The binder covered a mostly loop-built surface of a YlxR domain-containing protein from an unclassified Candidatus Peregrinibacteria bacterium. This patch combined nonpolar side chains with a glutamate, a lysine and accessible backbone groups. All structures and effects described here came from comparing computed models, not from measurement.

Target sequence: MVSLRTCIGCRQKFPQLELLKITRLKNQTIKIIFPLVKEMGESGRSVYLCPKTGCFDKCFKRKGKDGVEYGLKVKVDDKTRNSILEKIDKTEN

Starting sequence of the 94-residue minibinder: MSMFKRLDRFIDNIMEKLGFDRGSRRSRRELRRAAERLKRVRRDADEIERAADEFMRVARRNARELGEDEDFLDWLRDVEAYFYYLIERYRRSQ

Predicted complex (target, then binder):
């Protein structure tokens, strides 16, 4: 049985392996795991995102309990947002 | 993205991790042949499933020969589950 997760952008369910995994580590840093890639090392509180700019835009426009920062319990600075977008560009198509 | 493009991307990722200048020439050739068979079978879900089973069996054997740890073997199991998920969606669309 394949593991399904909800994309925090479009709110639809997809196999976990199709999604970016965005993880907050114990030291409060954020780890981003490409679709299809085996997660190495520490895991933690995570959100999942379709590797599409539309979903990226949606998830970072949301405020409150439906937003990425609430899901991760940490602020997501511009550097981290840009890193996520770069990974989306490399994954798209 | 079509189901077959997704399968091909996963096959290529496994090939990259196991087949790229790692292991014996025989093991790499065997894995490459299984991957090519899986990429070629595109009509019958049962044939696709059998080719996926063979590819995953060969991939696990090569991973063990290379000394990959249990975390990597668990990841291969997750990929295998994803292949079956895609194949079942294809079967239903027939």
């Amino acid at each position: 049985m394949v593991s399904l997760r909800t994309c925090i952008g479009c709110r639809q369910k997809f196999p976990q392996l199709e999604l970016l995994k965005i993880t907050r580590l114990k030291n409060q840093t954020i780890k981003i795991i490409f679709p299809l890639v085996k997660e190495m090392g520490e895991s933690g509180r995570s959100v999942y995102l379709c590797p599409k700019t539309g979903c990226f835009d949606k998830c970072f426009k949301r405020k409150g309990k439906d937003g990425v920062e609430y899901g991760l319990k940490v602020k997501v600075d511009d550097k981290t947002r840009n890193s996520i977008l770069e990974k989306i560009d490399k994954t798209e198509n | 993205m079509s189901m077959f493009k997704r399968l091909d991307r996963f096959i290529d990722n496994i090939m990259e991790k196991l087949g790229f200048d790692r292991g014996s020439r025989r093991s790499r050739r065997e894995l490459r042949r299984a991957a090519e068979r899986l990429k070629r079978v595109r009509r019958d879900a049962d044939e696709i499933e059998r080719a996926a089973d063979e590819f995953m069996r060969v991939a696990r054997r090569n991973a063990r020969e290379l000394g990959e740890d249990e975390d990597f073997l668990d990841w291969l199991r997750d990929v295998e589950a994803y292949f079956y998920y895609l194949i079942e969606r294809y079967r239903r669309s027939q």

On binder helix 1, Arg6 formed a salt bridge with target Glu18, Arg9 lay against Leu36 and hydrogen-bonded to the Thr91 backbone, and Phe10 met Leu17 and Leu36. On helix 4, Trp75 rested on target Lys38, Tyr85 covered Val2 and Pro15, and Tyr82 spanned Pro15, Leu17 and Glu18, hydrogen-bonding to the glutamate. Each candidate carried substitutions in the binder and was compared with the parent sequence, the best design up to that point.

## Candidate 1

Tyr82Arg was predicted to impair binding. No reliable binding arrangement emerged, although arginine could in principle pair with target Glu18. A flexible, charged side chain was probably a poor replacement for a ring lying across target Pro15 and Leu17.

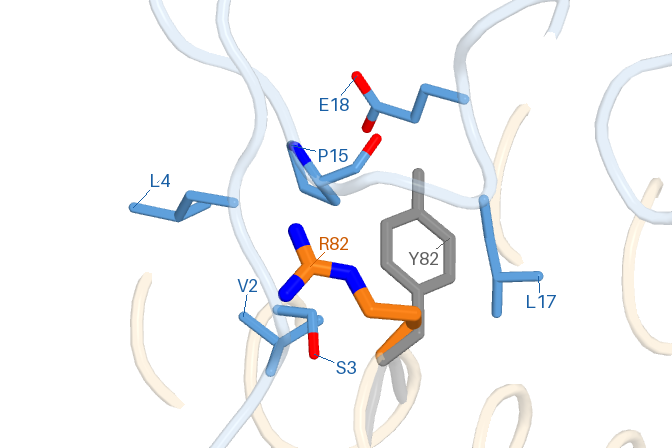
Tyr82Arg is overlaid on the parent pose near target Pro15, Leu17 and Glu18, with the old side chain gray, the new one orange and target residues blue. The close-ups each come from a single predicted structure, whose polar contacts are dashed; the description keeps to bonds found in a majority of the models.

## Candidate 2

With Phe10Thr, the modelled interface improved. The smaller threonine kept the contact with target Leu36 but gave up Leu17. Losing a contact did not explain the gain, though less bulk may have let helix 1 settle more comfortably. Thr10 entered the parent sequence.

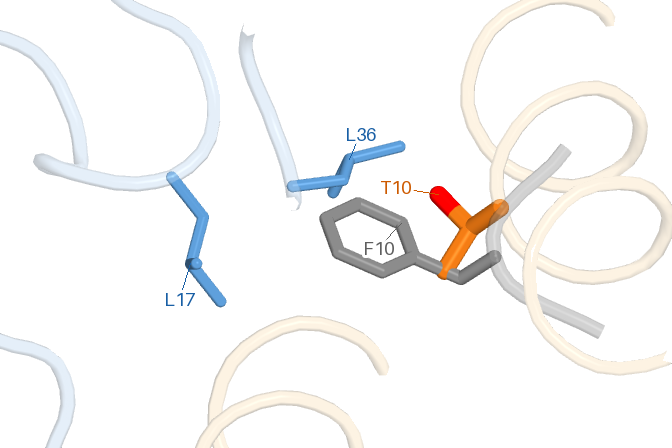
Phe10Thr is shown beside target Leu17 and Leu36.

## Candidate 3

Arg9His/Trp75Glu/Asp78Glu weakened the modelled interaction. His9 lost the hydrogen bond to the target Thr91 backbone, and Glu75 left Lys38, only grazing Leu36 and Val37. Binder Asn13 also lost a hydrogen bond to the Leu36 backbone. New hydrogen bonds from Glu78 to target Ser3 apparently did not compensate, and the set was discarded.

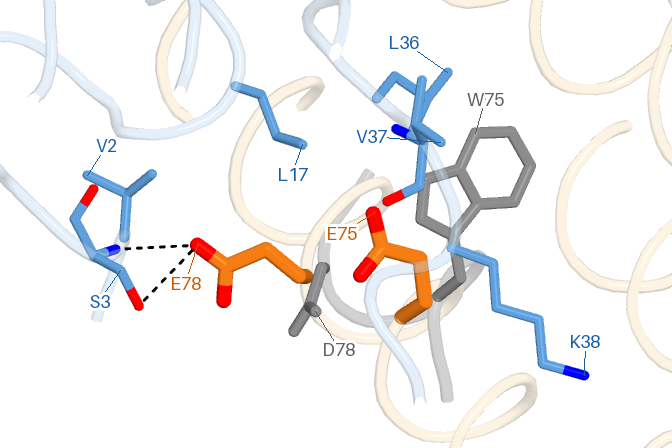
Trp75Glu and Asp78Glu are shown with target Ser3, Leu17, Leu36, Val37 and Lys38.

## Candidate 4

Asp78Ala/Tyr82Phe/Tyr85Thr made the binder far less likely to bind, by the model. The complex could no longer be placed with confidence. Asp78 had only brushed target Leu17, so the likelier causes were loss of the Tyr82 hydroxyl near Glu18 and of the Tyr85 ring over Val2 and Pro15, though this candidate could not separate them.

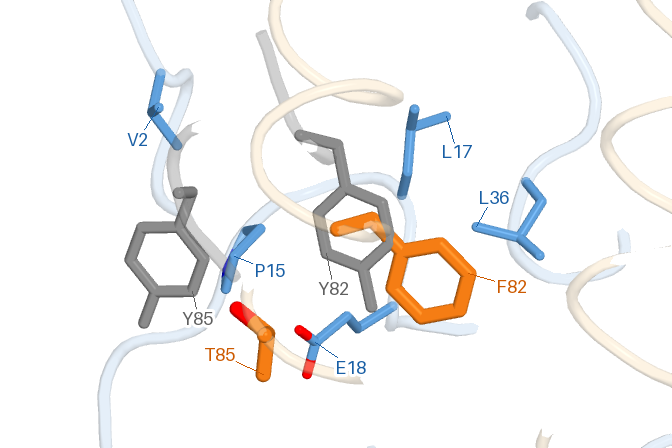
Tyr82Phe and Tyr85Thr are shown among target Val2, Pro15, Leu17, Glu18 and Leu36.

## Candidate 5

The modelled interface deteriorated with Tyr82Leu. In the parent sequence, the tyrosine by now also reached target Leu36. Leucine still touched Pro15 and Glu18 but lost Leu17, Leu36 and the hydrogen bond, suggesting that nonpolar character alone was insufficient here.

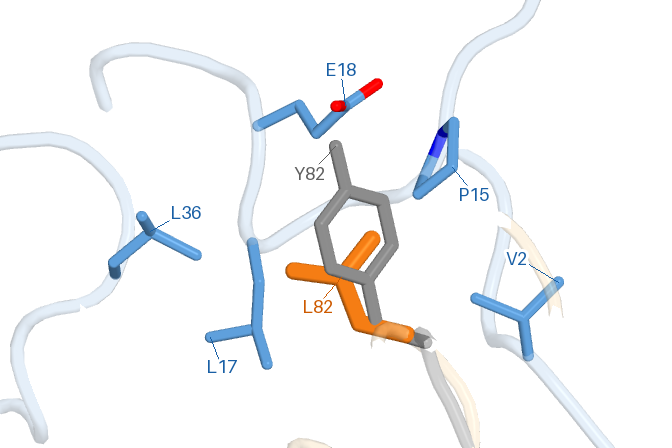
Tyr82Leu is shown with target Pro15, Leu17, Glu18 and Leu36.

## Candidate 6

Asp71Asn/Ala81Met/Tyr85Ser was predicted to be strongly deleterious, and no dependable pose was found. Asp71 had been at the fringe of target Lys38, whereas Ala81 and Tyr85 both sat against Val2. Methionine may have crowded that spot, and serine was probably too small to cover Val2 and Pro15.

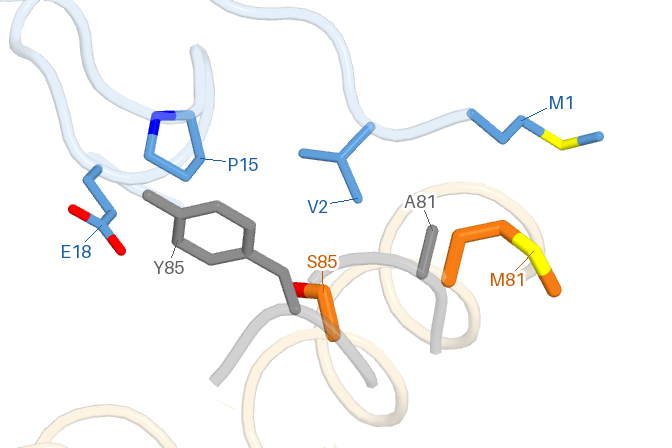
Ala81Met and Tyr85Ser are shown near target Met1, Val2 and Pro15.

## Candidate 7

Tyr82Phe alone greatly weakened the modelled interaction. Removing just the hydroxyl left the binder without a credible pose, implicating the hydrogen bond to target Glu18. This substitution could by itself have accounted for candidate 4. The contacts did not explain why leucine, which also lacks a hydroxyl, had cost less.

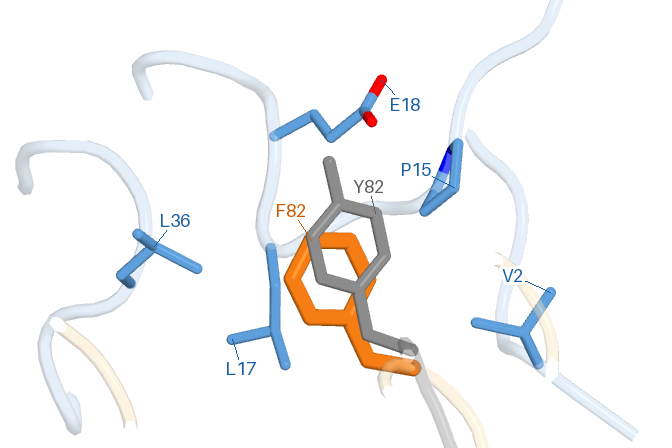
Tyr82Phe is shown with target Pro15, Leu17, Glu18 and Leu36.

## Candidate 8

Lys17Pro/Tyr85Ala/Leu86Gly was predicted to impair binding severely. The binder's placement became uncertain. Binder Lys17 had made no stable contact and Leu86 had only skimmed target Glu18, but proline and glycine both tend to destabilize helices. Alanine also removed the ring that covered target Val2 and Pro15, so several causes were plausible.

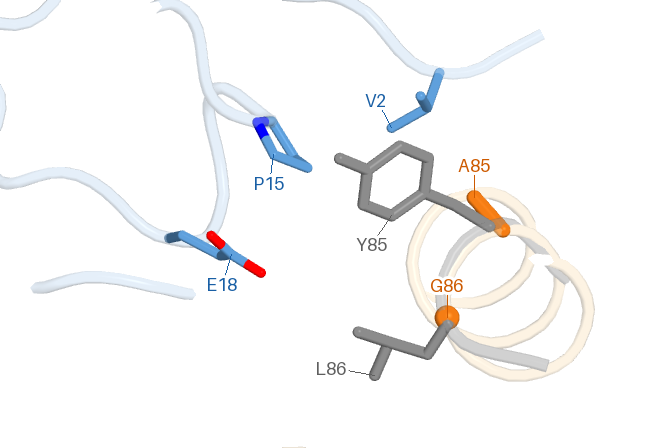
Tyr85Ala and Leu86Gly are overlaid on the parent pose beside target Val2, Pro15 and Glu18.

## Candidate 9

Leu86Val left the binder less likely to bind, by the model. The faint contact with target Glu18 disappeared, while binder Trp75 gained one with Val37. These shifts hardly explained the result; valine's lower helix propensity may have contributed.

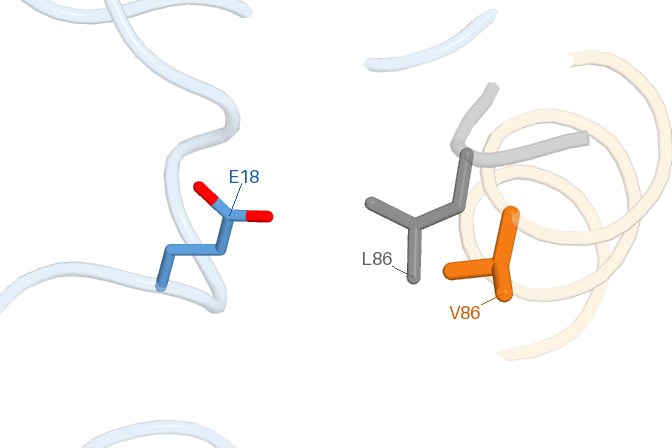
Leu86Val is shown near target Glu18.

## Candidate 10

With Trp75Glu alone, the modelled interface deteriorated sharply. Despite its opposite charge, glutamate formed no salt bridge with target Lys38 and lay against Val37 and Met40 instead. Binder Asn13 gained a contact with target Pro35, but the backbone hydrogen bonds made by Arg9 and Asn13 were lost, as was the contact of Tyr82 with Leu36. The ring at position 75 thus seemed to steady the wider interface.

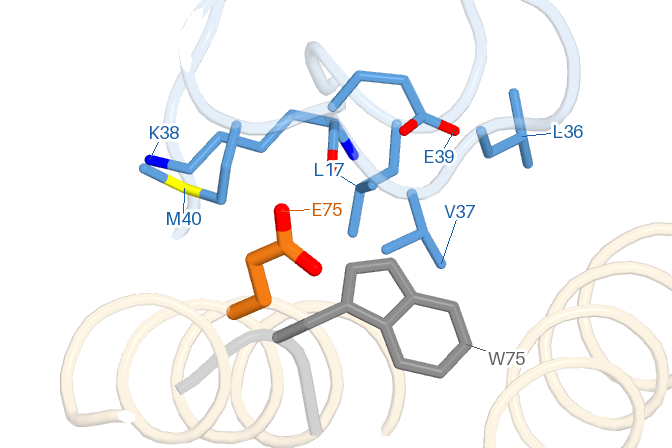
Trp75Glu is shown along the target segment from Leu36 to Met40.

## Candidate 11

Tyr82Ile was predicted to be deleterious. The binder adopted a different pose, with isoleucine against target Met40, away from Pro15, Leu17 and Glu18. A short, branched side chain unable to hydrogen-bond apparently could not hold the original arrangement.

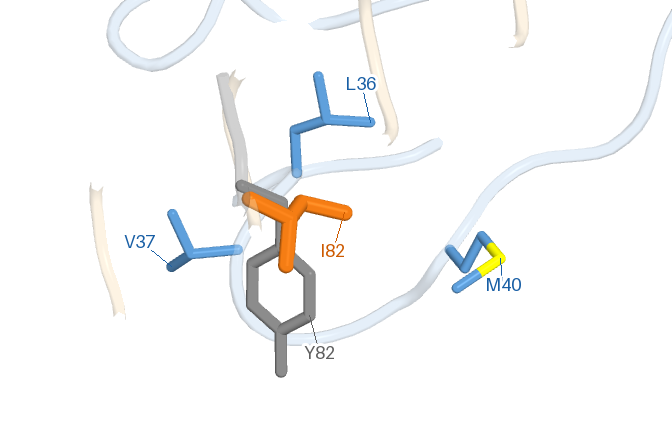
Tyr82Ile is shown near target Leu36, Val37 and Met40, with the parent binder overlaid on the new pose.

## Candidate 12

The modelled interaction became weaker with Ala81Phe. The ring kept target Val2 and added Met1, while binder Lys17 and Trp75 gained hydrogen bonds to the backbone of Val37 and Pro35, respectively. These gains left the result unexplained, although extra bulk may have shifted helix 4 unfavorably.

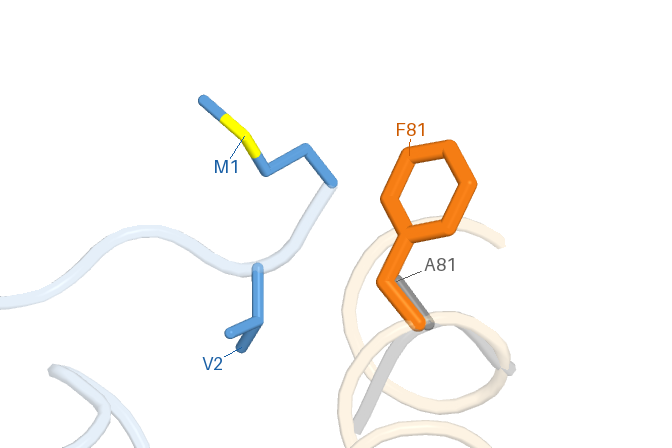
Ala81Phe is shown against target Met1 and Val2.

## Candidate 13

Arg6Gln/Asp78Glu/Leu86Lys was predicted to be roughly neutral. Gln6 replaced the salt bridge to target Glu18 with a hydrogen bond, while Lys86 formed a new salt bridge to the same glutamate, so the two changes may have offset each other. Glu78 only grazed target Ser3, Gln16 and Leu17. The parent sequence was retained.

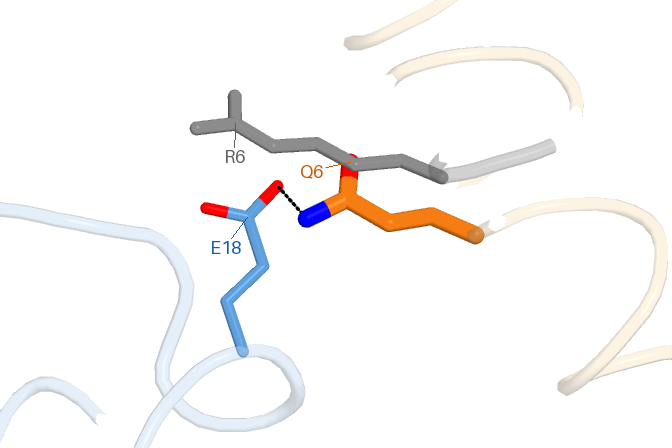
Arg6Gln is shown beside target Glu18.

## Candidate 14

With Arg9Asn/Trp75Glu/Ala81Phe, the binder was much less likely to bind, by the model. No trustworthy pose remained. The substitutions at 75 and 81, facing target Lys38 and Val2, had each been unfavorable alone. Asparagine may also have been too short to reach the Thr91 backbone, but its effect was not isolated.

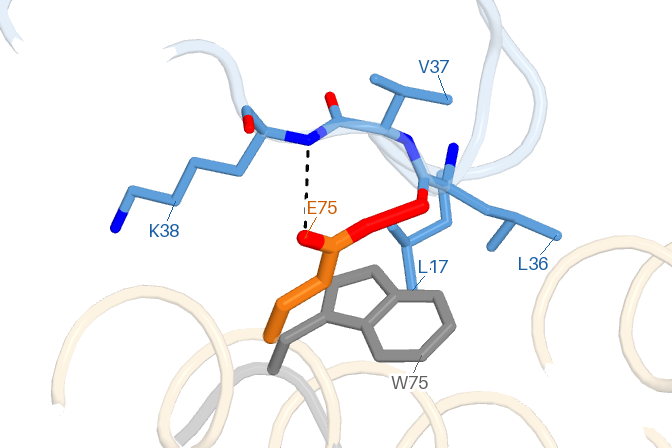
Trp75Glu is shown with target Leu17, Leu36, Val37 and Lys38.

## Candidate 15

The modelled interface deteriorated greatly with Asp74Glu/Tyr82Ser/Leu86Asn, and the binder had no well-defined position. Asp74 and Leu86 had made little or no target contact, making position 82 the likeliest cause. Serine has a hydroxyl, but lacks the ring that carried it across target Pro15 and Leu17 to Glu18.

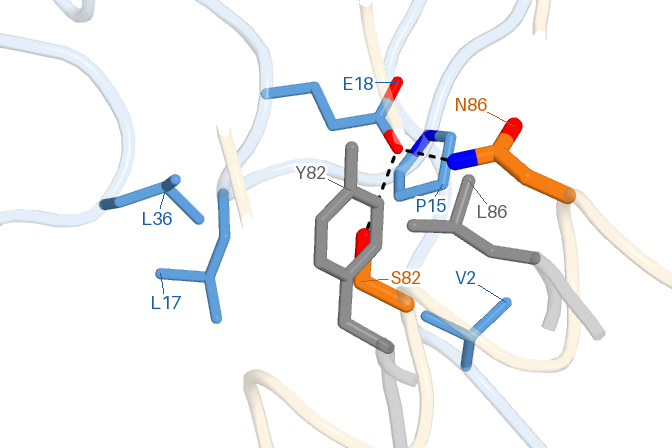
Tyr82Ser and Leu86Asn are shown near target Pro15, Leu17, Glu18 and Leu36.

## Candidate 16

Lys5Glu left the modelled interaction essentially unchanged. Neither side chain at this helix 1 position held a lasting target contact, which probably explained why reversing the charge was tolerated. It was not carried forward.

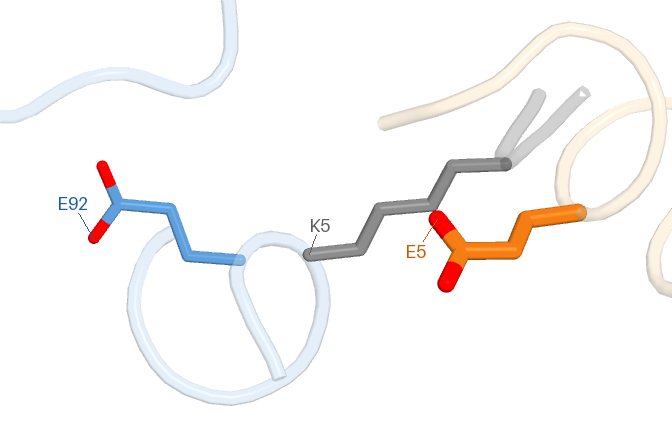
Lys5Glu is shown with target Glu92.

## Candidate 17

Trp75Tyr was predicted to improve binding greatly. Tyrosine preserved the contact with target Lys38, added Val37 and hydrogen-bonded to the Leu36 backbone, while binder Arg9 regained contact with Leu36. The phenol seemed to suit this loop by offering both a flat face for its side chains and a polar group for its backbone. Tyr75 joined Thr10 in the parent sequence.

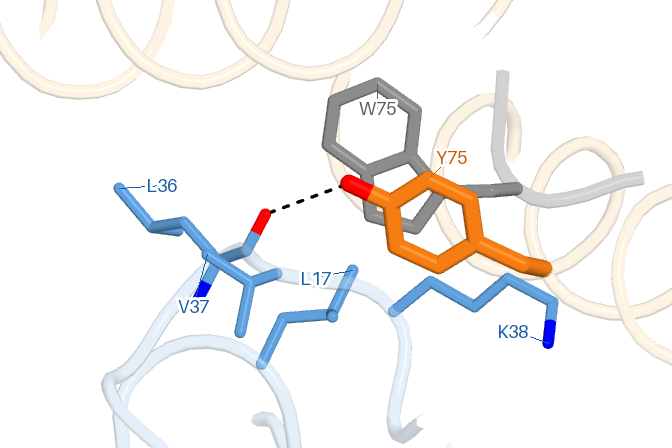
Trp75Tyr is shown against target Leu36, Val37 and Lys38.

## Candidate 18

Tyr75Leu made the modelled interaction far weaker. Leucine kept target Lys38 but lost Val37 and the hydrogen bond to the Leu36 backbone. Binder Asn13 lost its own bond to that backbone, and Phe72 came away from Lys38. Both the ring and the hydroxyl of Tyr75 probably mattered, and it was kept.

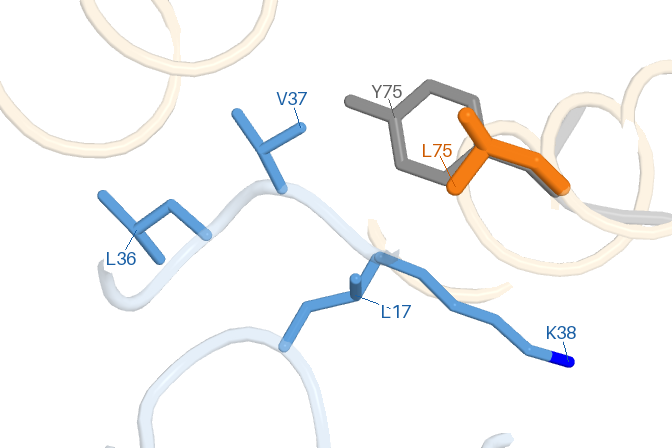
Tyr75Leu is shown against target Leu36, Val37 and Lys38.

## Candidate 19

Arg6Lys/Arg9Lys/Asn13Val was predicted to be beneficial. Lys6 kept the salt bridge with target Glu18, and Lys9 stayed against Leu36 while restoring the hydrogen bond to the Thr91 backbone. Val13 exchanged a hydrogen bond to the Leu36 backbone for nonpolar contact with that residue, which binder Thr10 and Tyr75 now also lay against. Fuller enclosure of Leu36 may have explained the gain, but no single substitution could be credited. All three were carried forward.

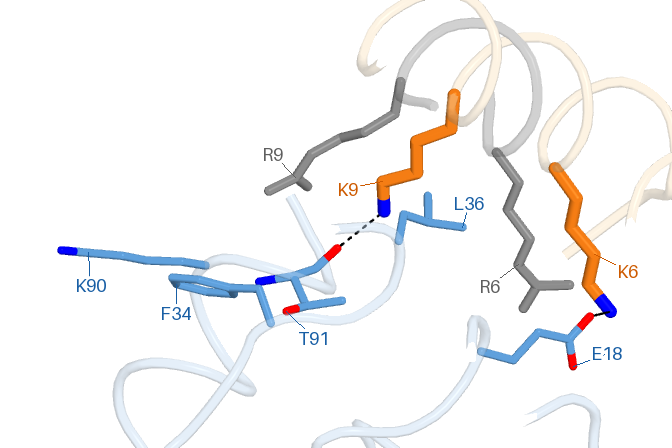
Arg6Lys and Arg9Lys are shown with target Glu18, Leu36 and Thr91.

## Final design and target preferences

Candidate 19 was the best design overall, carrying Arg6Lys/Arg9Lys/Phe10Thr/Asn13Val/Trp75Tyr relative to the start. Its interface was modelled with confidence and was predicted to be much improved.

Final sequence: MSMFKKLDKTIDVIMEKLGFDRGSRRSRRELRRAAERLKRVRRDADEIERAADEFMRVARRNARELGEDEDFLDYLRDVEAYFYYLIERYRRSQ

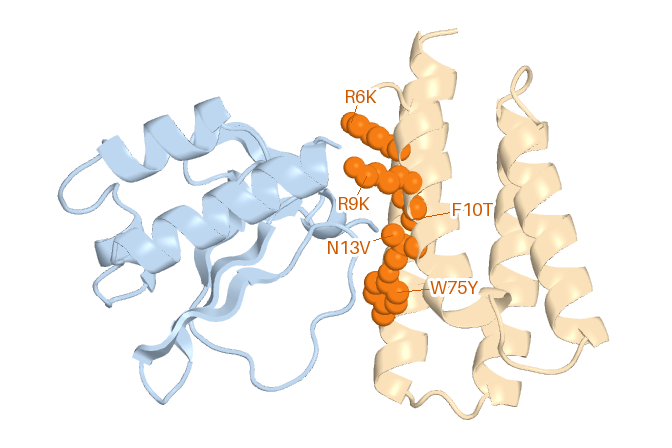
The final complex is shown with the target pale blue, the binder pale orange and side chains that differ from the start as orange spheres.

The predictions favored two tyrosines on binder helix 4, each combining ring contacts with a hydrogen bond. Tyr82 lay across target Pro15, Leu17 and Leu36 and bonded to Glu18. Tyr75 followed the Leu36 to Lys38 loop and bonded to its backbone, with binder Phe72 also resting on Lys38. Near target Val2, alanine was preferred to phenylalanine at position 81. Tyr85 appeared worth keeping over Val2 and Pro15, although it was only ever replaced alongside other changes.

On helix 1, the favored arrangement placed a positive charge at position 6 for target Glu18, a long hydrogen-bond donor at 9 for the Thr91 backbone, and compact side chains at 10 and 13 around Leu36. Only Thr10 among these was tested alone.

The predictions argued against every replacement tried for Tyr82, against glutamate or leucine at 75, and against valine at 86. Helix-destabilizing residues also seemed best avoided, though the evidence was indirect. Neither a complementary charge nor added contacts ensured a better modelled interface.